# Editing a nanobody against a ubiquitin-like domain

The surface this nanobody covers is a patch of largely hydrophobic strands, with a loop and a more polar helix alongside. It belongs to the target, a bacterial ubiquitin-like domain-containing protein.

Target sequence: MLVPLYGFLKGDTLGLIVLVDDHQPVRDITASLQQAAAPRVPPASHASVYFKGKRLEPHLTVGQAGLEPLDRVDVVPEEGDGV

Starting nanobody: DVQLVESGGGLVQAGGSLRVSCAASGRTSGIFGMGWFRQAPGKEREFVAAIFFYDDKTYYADSVKGRFTISRDSAKNTVYLQMNSLKPEDTAVYYCAAMLAYPIGGYSRPESYNYWGQGTQVTVSS

Predicted starting complex, target first:
């Protein structure tokens, strides 16, 4: 089932609606959002997905994480990624 | 990467009809929606139509409402623009575009679209 999520990438100026499948792993949200935002925000090698203030395990599926249509997620690049 | 290939452009008389197609290939599973833009010589690229893949919601420029219909075939990753009652002012290069994520309210803005096709010429003679 397709799930539109309201995604906000730290460092971006736009909130974006991304479309994912409920069987996809949560880490795919980071790839989708970063790919869409790439002209404005350089992609990081690693990023975490937050929902209701809690970091989601990246291997959980969207459905297992309890994400529903238009839920807000925040994607945060991980610190120390090579500097 | 997503590759977009338009086809179906050509020369048509005013009042006629034409259907243009856009085939998407590559990493298409992440596409939020697709749309059509057009550019006439000496003019800026303008929005024509868009379709969202989640709910098949469609949007049209006022200048084409009632004459143009955007549709998709999800099995083929193909988007169509059926253009009826064509006018000479519809003459333009028609570009297909793909949106990976939707900045709310931005369906008609070219900067909302991440990938673009090469364009197909539509010429409407009087």

All structures and binding effects here come from computation rather than measurement. Residues are numbered sequentially along each chain, not by an antibody scheme.

At the start, the binder's Phe32, in CDR1, rests on target Ile17, while Tyr54, in CDR2, covers target Leu2, Pro4 and Leu19. CDR3 supplies the rest. Its Leu100 and Asn114 meet the target helix, and residues 101 to 104 run along the target strand from Leu16 to Val18. Each round edits the binder and compares it with the incumbent, the best design so far.

## Round 1: F53T+Y54L+N114F

Problem: Would you expect F53T+Y54L+N114F to loosen the binder's hold on the target?

Solution: Yes, it is predicted to loosen greatly, and the starting design stays. Before the edits, the binder's Phe53 grazes target Leu2 and Leu19, Tyr54 covers the same patch, and Asn114 hydrogen-bonds to the backbone of target Ala36. Two aromatic rings and a polar anchor go at once. No reliable binding geometry emerges, so we cannot apportion blame.

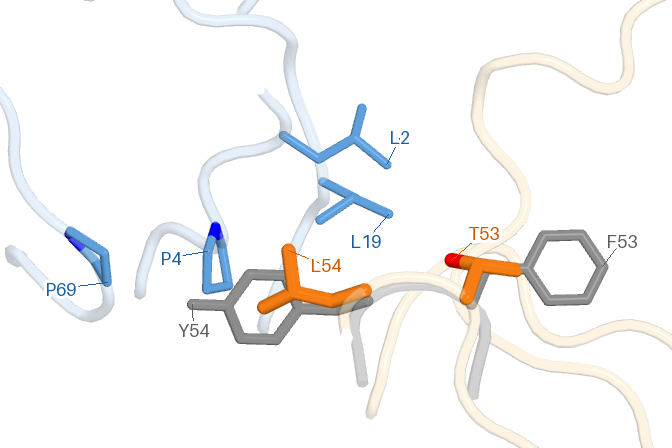
Y54L and F53T near target Leu2, Pro4, Leu19 and Pro69, with old side chains gray, new ones orange and target residues blue. Here and below, any dashes link polar atoms that lie close in one sampled model; a bond that most other predictions lack is treated as absent in the text.

## Round 2: F32S+F53M+L100Y

Problem: Does F32S+F53M+L100Y reduce binding?

Solution: Yes, predicted binding falls sharply, and the edits are dropped. Serine removes the ring that lies on target Ile17, methionine replaces a marginal contact, and tyrosine adds bulk where binder Leu100 meets target Gln35 and Ala36. Any could contribute, and the model cannot place this variant with confidence.

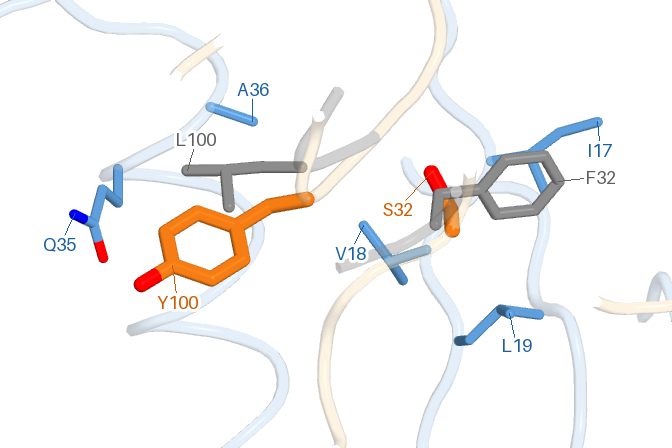
L100Y and F32S near target Ile17, Val18, Leu19, Gln35 and Ala36.

## Round 3: F32W+F53I+L100K

Problem: Is it true that F32W+F53I+L100K would leave binding unaffected?

Solution: No, binding is expected to drop, so the incumbent stands. The same three positions now receive a larger ring near target Ile17, a branched chain near Leu2 and Leu19, and a charge near Ala36. Again the pose is too uncertain to separate their effects.

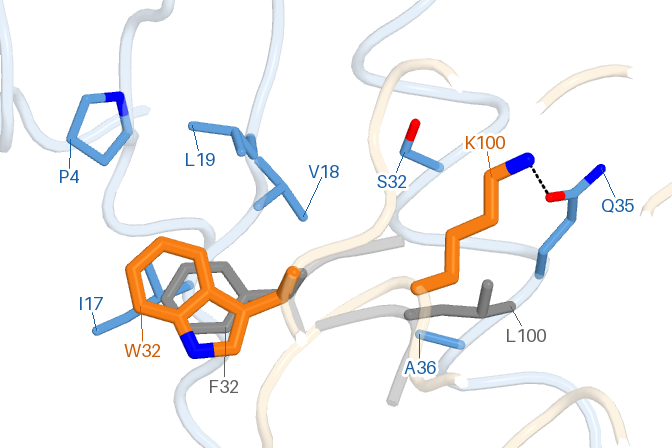
F32W and L100K near target Ile17, Leu19, Gln35 and Ala36.

## Round 4: P103G

Problem: Should P103G go forward into affinity maturation?

Solution: It is optional; predicted binding is about the same, and the incumbent is kept. The binder's Pro103 lies against target Leu16, whereas glycine only brushes Gly15 and Leu16. Binder Ala101 also loses target Val18, and Ile104 loses Ile17. These contacts appear dispensable here.

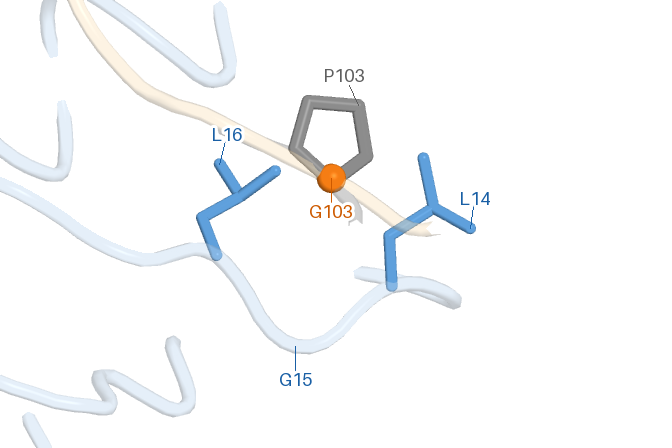
P103G beside target Leu14, Gly15 and Leu16.

## Round 5: G30P

Problem: How does G30P alter the interaction between binder and target?

Solution: The predicted interaction is greatly enhanced, and this design becomes the incumbent. Gly30, in CDR1, has no lasting contact, but proline settles against target Leu2, Leu19 and Val20. Binder Arg27 also gains a hydrogen bond to target Gln35. Proline's compact, nonpolar ring plausibly suits this hydrophobic patch while steadying the loop.

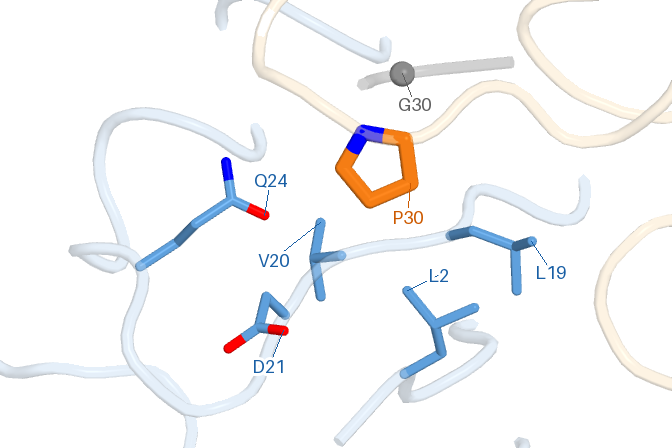
G30P with target Leu2, Leu19, Val20, Asp21 and Gln24.

## Round 6: F52L

Problem: What is the predicted effect of F52L on binding?

Solution: Negative, so Phe52 stays. Neither side chain at this CDR2 position makes steady contact with the target, yet binder Pro30 loses target Val20. The phenylalanine may support the binding loops from behind.

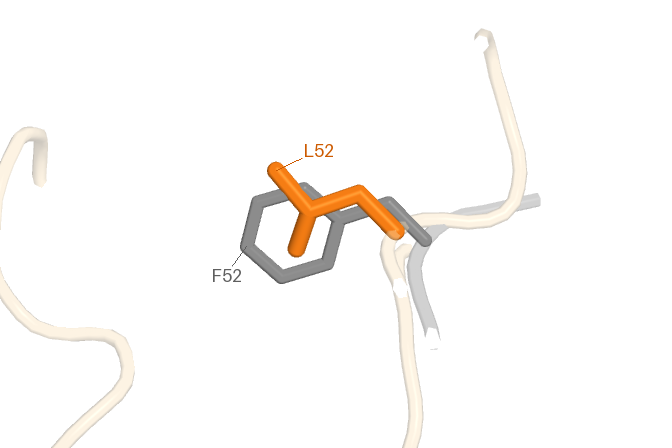
F52L, with no target residue close enough to be drawn.

## Round 7: Y54L

Problem: Would you expect Y54L alone to loosen the binder's hold?

Solution: Yes, the modelled hold loosens, and the edit is set aside. In the incumbent, Tyr54 rests on target Pro4 and Leu19, and leucine reaches both too. The contacts therefore do not explain the loss, although tyrosine may simply fit this surface more closely.

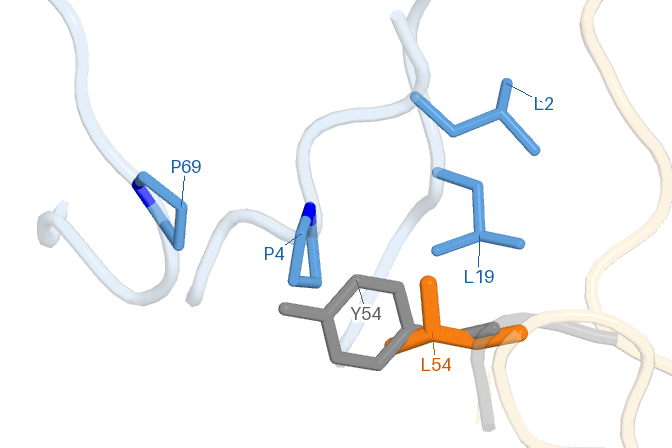
Y54L with target Leu2, Pro4, Leu19 and Pro69.

## Round 8: I104P

Problem: Does I104P reduce binding?

Solution: No, predicted binding holds, and the incumbent is unchanged. The binder's Ile104 touches target Ile17, while proline moves to Leu14, in the adjoining loop. Binder Pro103 meanwhile loses target Leu16. The exchange of hydrophobic contacts looks roughly even.

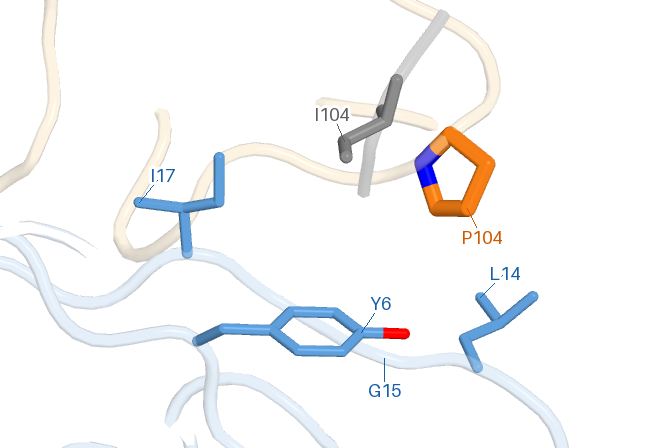
I104P with target Tyr6, Leu14, Gly15 and Ile17.

## Round 9: F32D

Problem: Is it true that F32D would leave binding unaffected?

Solution: No, predicted binding drops steeply, and Phe32 is retained. In the incumbent its ring lies across target Ile17 and Leu19; with aspartate, no dependable pose is found. A short, charged side chain would cover little of this greasy surface and be costly to pull out of water.

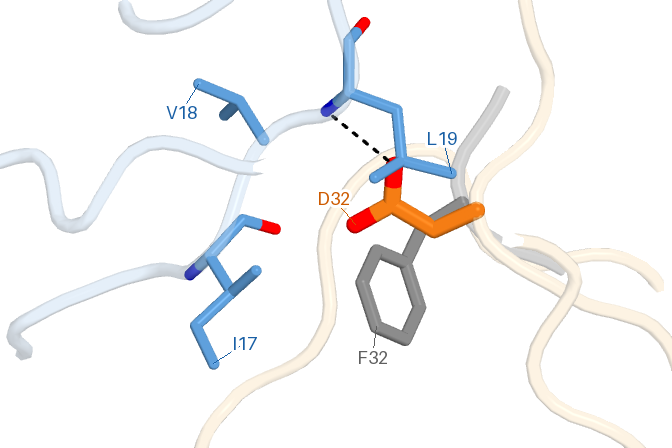
F32D near target Ile17, Val18 and Leu19.

## Round 10: S29R+P103G+I104P

Problem: Should S29R+P103G+I104P go forward into affinity maturation?

Solution: Yes; it seems to boost predicted binding, and all three edits enter the new incumbent. The binder's Ser29 hydrogen-bonds to target Gln24. Arginine instead lies along the helix, against Asp28 and Ala31, and hydrogen-bonds to Ser32 and Gln35. Binder Asp1, in the framework, gains a bond to Gln35 as well.

In CDR3, Gly103 gives up close packing on target Leu16, and position 104 trades Ile17 for Leu14. Each of those edits was neutral alone, which makes the long, polar arginine a tempting explanation. It is never tested alone, however, so the credit belongs to the set.

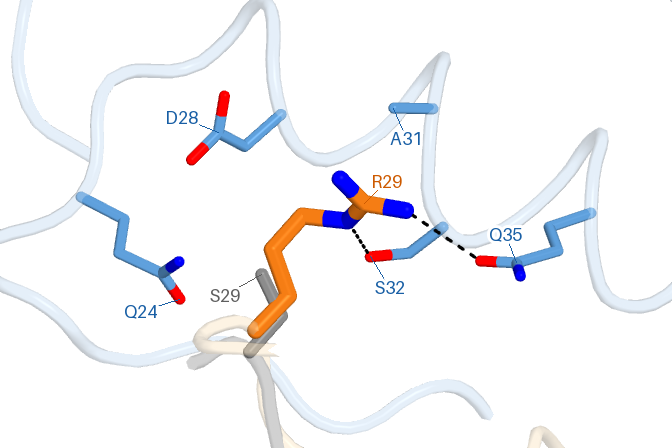
S29R with target Gln24, Asp28, Ala31, Ser32 and Gln35.

## Round 11: F32M

Problem: How does F32M alter the interaction?

Solution: The predicted interaction is diminished, so the edit is not kept. The binder's Phe32 covers target Ile17 and Leu19, whereas methionine meets Ile17 and Val18. Being hydrophobic is apparently not enough: a flat, rigid ring may bridge these side chains better than a flexible chain does.

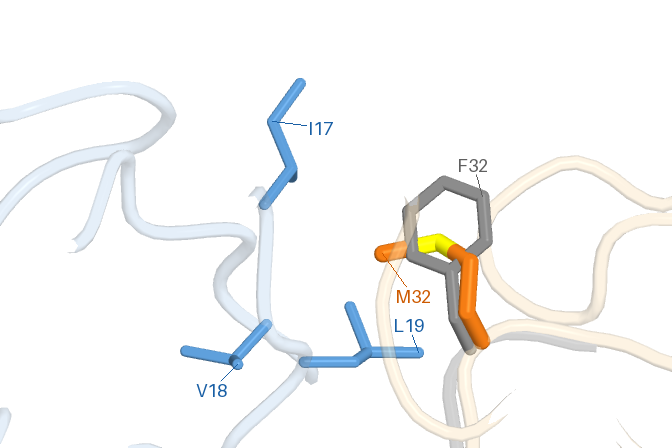
F32M with target Ile17, Val18 and Leu19.

## Round 12: P30F

Problem: What is the predicted effect of P30F?

Solution: Negative, and strongly so; Pro30 stays. Phenylalanine leaves proline's place on target Leu2, Leu19 and Val20 and lands on Ser32 in the helix. Binder Arg29 loses its packing on target Asp28 and Ala31, and Asp1 loses its bond to Gln35. The large ring probably cannot fit the original site and disturbs its neighbors.

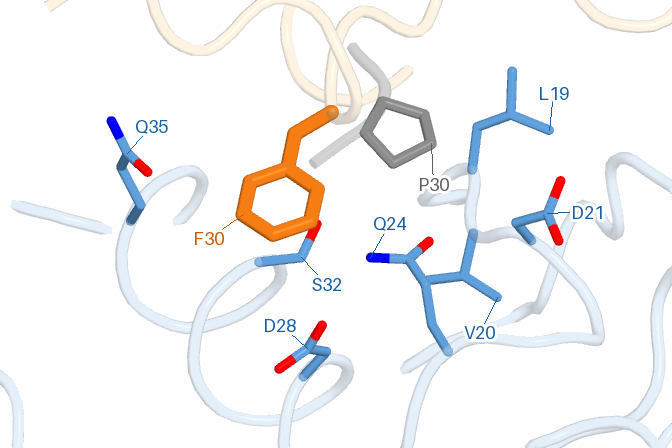
P30F with target Leu19, Val20, Asp28, Ser32 and Gln35.

## Round 13: R29Y+I31L+Y54V

Problem: Would you expect R29Y+I31L+Y54V to loosen the binder's hold?

Solution: Yes, it is predicted to loosen, and the incumbent remains. Tyr29 keeps arginine's packing on target Asp28 and Ala31 but lacks its hydrogen bonds to Ser32 and Gln35. Leu31, like isoleucine, only skims target Leu19. Val54 keeps target Pro4 and Leu19 but misses Leu2, which Tyr54 reaches in this incumbent. Binder Asn114 also loses its bond to target Ala36. With losses at several sites, no one edit can be blamed.

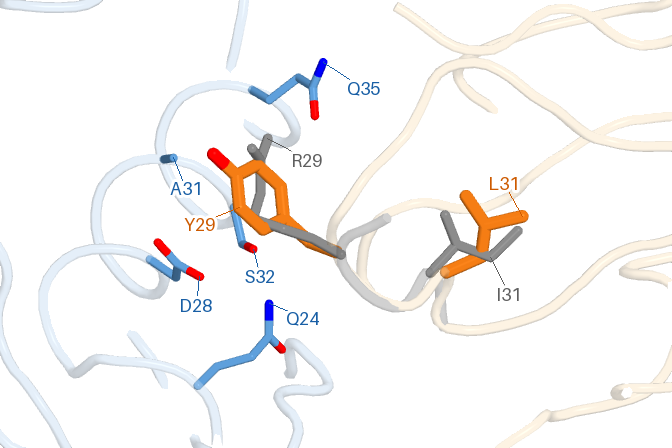
R29Y and I31L with target Asp28, Ala31, Ser32 and Gln35.

## Round 14: N114D

Problem: Does N114D reduce binding?

Solution: Yes, predicted binding declines, so Asn114 is kept. Its hydrogen bond to the backbone of target Ala36 gives way to a glancing contact. Asparagine's amide can donate a hydrogen to a backbone carbonyl and aspartate's carboxylate cannot, which may explain the loss. Binder Arg29 also loses its bond to target Ser32, and Tyr54 loses Leu2.

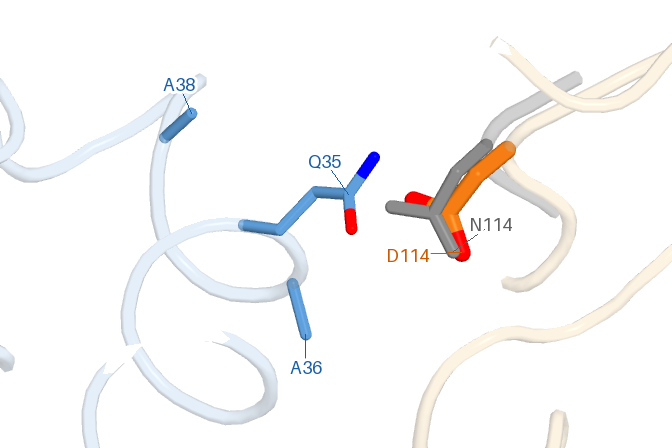
N114D with target Gln35, Ala36 and Ala38.

## Round 15: Y102V

Problem: Is it true that Y102V would leave binding unaffected?

Solution: No, computed binding drops a long way, and Tyr102 stays. Both residues form a backbone-to-backbone hydrogen bond with target Ile17 and pack against it. The only contact lost is between binder Asp1 and target Gln35, which hardly accounts for so large a fall. The ring may bury surface that valine cannot.

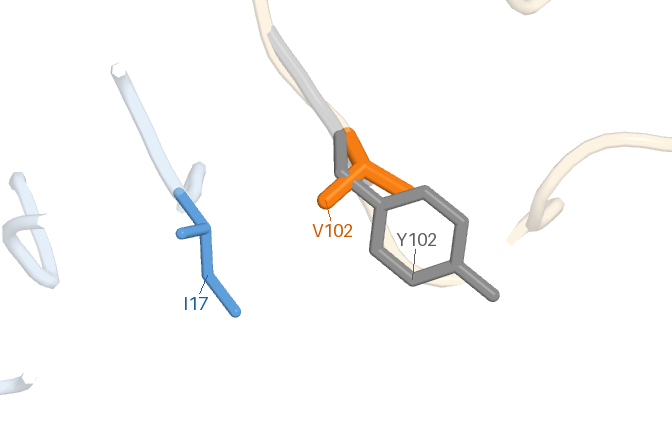
Y102V beside target Ile17.

## Round 16: R27H+P30Y+G103Y

Problem: Should R27H+P30Y+G103Y go forward into affinity maturation?

Solution: No; it seems to undermine predicted binding severely. His27 loses arginine's hydrogen bond to target Gln35, while Tyr103 reaches target Leu14, which glycine does not. Tyr30 abandons target Leu2, Leu19 and Val20 to pack on Gln24, Asp28 and Ser32, hydrogen-bonding to the first two. As with P30F, binder Arg29 loses its helix packing and Asp1 its bond to Gln35. That echo implicates position 30 without isolating it, and shows that new hydrogen bonds need not bring a net gain.

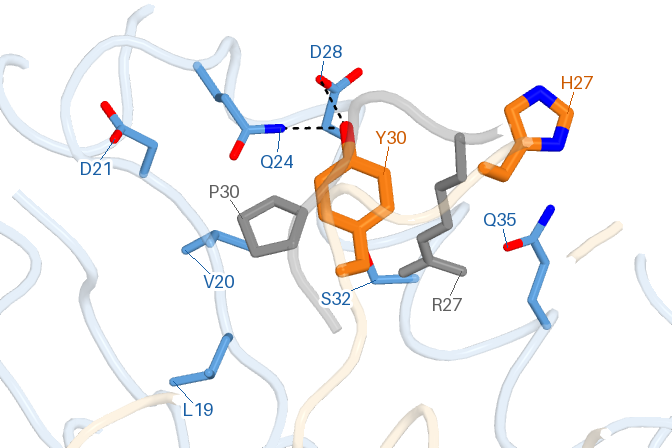
P30Y and R27H with target Leu19, Val20, Gln24, Asp28, Ser32 and Gln35.

## Round 17: L100F

Problem: How does L100F alter the interaction?

Solution: The predicted interaction is greatly diminished, and Leu100 is retained. Leucine nestles against target Gln35 and Ala36, but the phenylalanine variant has no trustworthy pose. The space beside the helix may be shaped closely to leucine, consistent with the poorer combinations carrying tyrosine or lysine here.

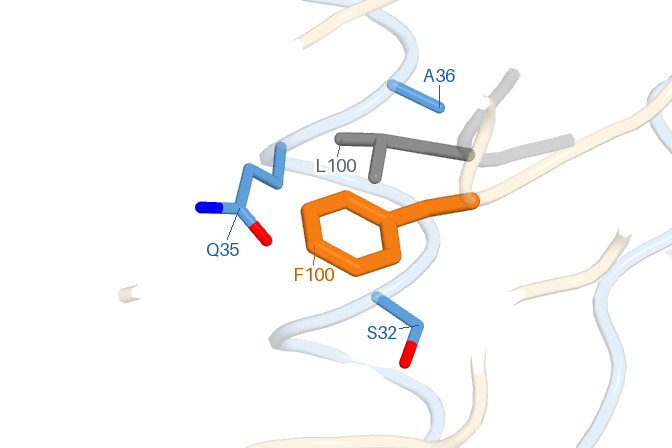
L100F near target Ser32, Gln35 and Ala36.

## Round 18: G103L

Problem: What is the predicted effect of G103L?

Solution: Negative, so Gly103 stays. Glycine only brushes target Gly15 and Leu16, while leucine packs on Leu14 and Leu16. However, binder Pro104 loses Leu14. A projecting side chain may displace its neighbor or disfavor the loop's shape, where compact glycine and proline are both tolerated.

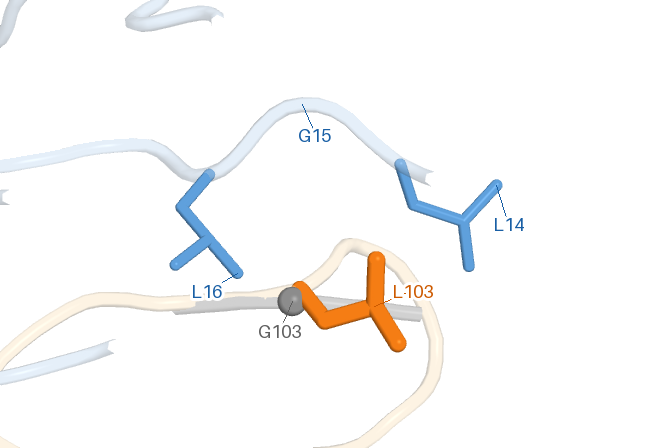
G103L with target Leu14, Gly15 and Leu16.

## Round 19: Y54F

Problem: Would you expect Y54F to loosen the binder's hold?

Solution: Yes, the predicted hold loosens, and Tyr54 is kept. Phenylalanine retains target Pro4 and Leu19 but loses Leu2, and binder Asn114 loses its bond to target Ala36. Only a hydroxyl has gone, and it makes no evident hydrogen bond to the target. Since leucine also fares worse, tyrosine's full shape may be what matters.

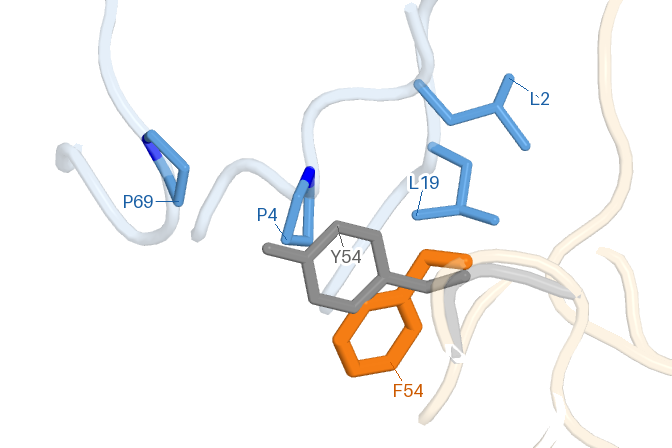
Y54F with target Leu2, Pro4, Leu19 and Pro69.

## What the target wants from a binder

The best design is the incumbent from round 10, carrying S29R+G30P+P103G+I104P. It is predicted to bind far better than the starting nanobody, although its modelled interface is only moderately confident.

Final sequence: DVQLVESGGGLVQAGGSLRVSCAASGRTRPIFGMGWFRQAPGKEREFVAAIFFYDDKTYYADSVKGRFTISRDSAKNTVYLQMNSLKPEDTAVYYCAAMLAYGPGGYSRPESYNYWGQGTQVTVSS

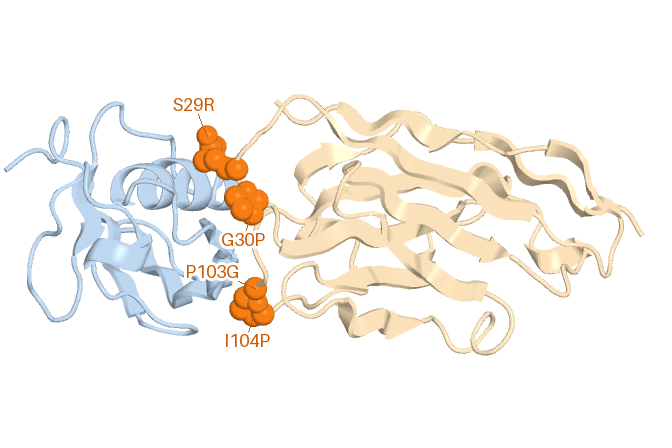
The whole final complex, with the target pale blue, the binder pale orange and side chains that differ from the start as orange spheres.

On the target's strands, the predictions favor closely fitted, largely nonpolar side chains. The binder's Pro30, the one edit that helps on its own, sits on Leu2, Leu19 and Val20. Phe32 spans Ile17 and Leu19, and Tyr54 covers Leu2, Pro4 and Leu19. Ala101 meets Leu16 and Val18, while Tyr102 both packs on Ile17 and pairs with its backbone.

On the target's helix, they favor hydrogen bonding alongside modest packing. The binder's Arg29 lies on Asp28 and Ala31 and bonds to Ser32 and Gln35. Binder Asp1, Arg27 and Tyr115 also bond to Gln35, Leu100 fits against Gln35 and Ala36, and the amide of Asn114 holds the Ala36 backbone.

In the binder, the predictions argue against large rings at 30 or 100, acidic side chains at 32 or 114, and bulk at 103, whereas 104 accepts isoleucine or proline. They also favor leaving the aromatic residues at 32, 52, 54 and 102 as they are, since even hydrophobic replacements are predicted to weaken binding.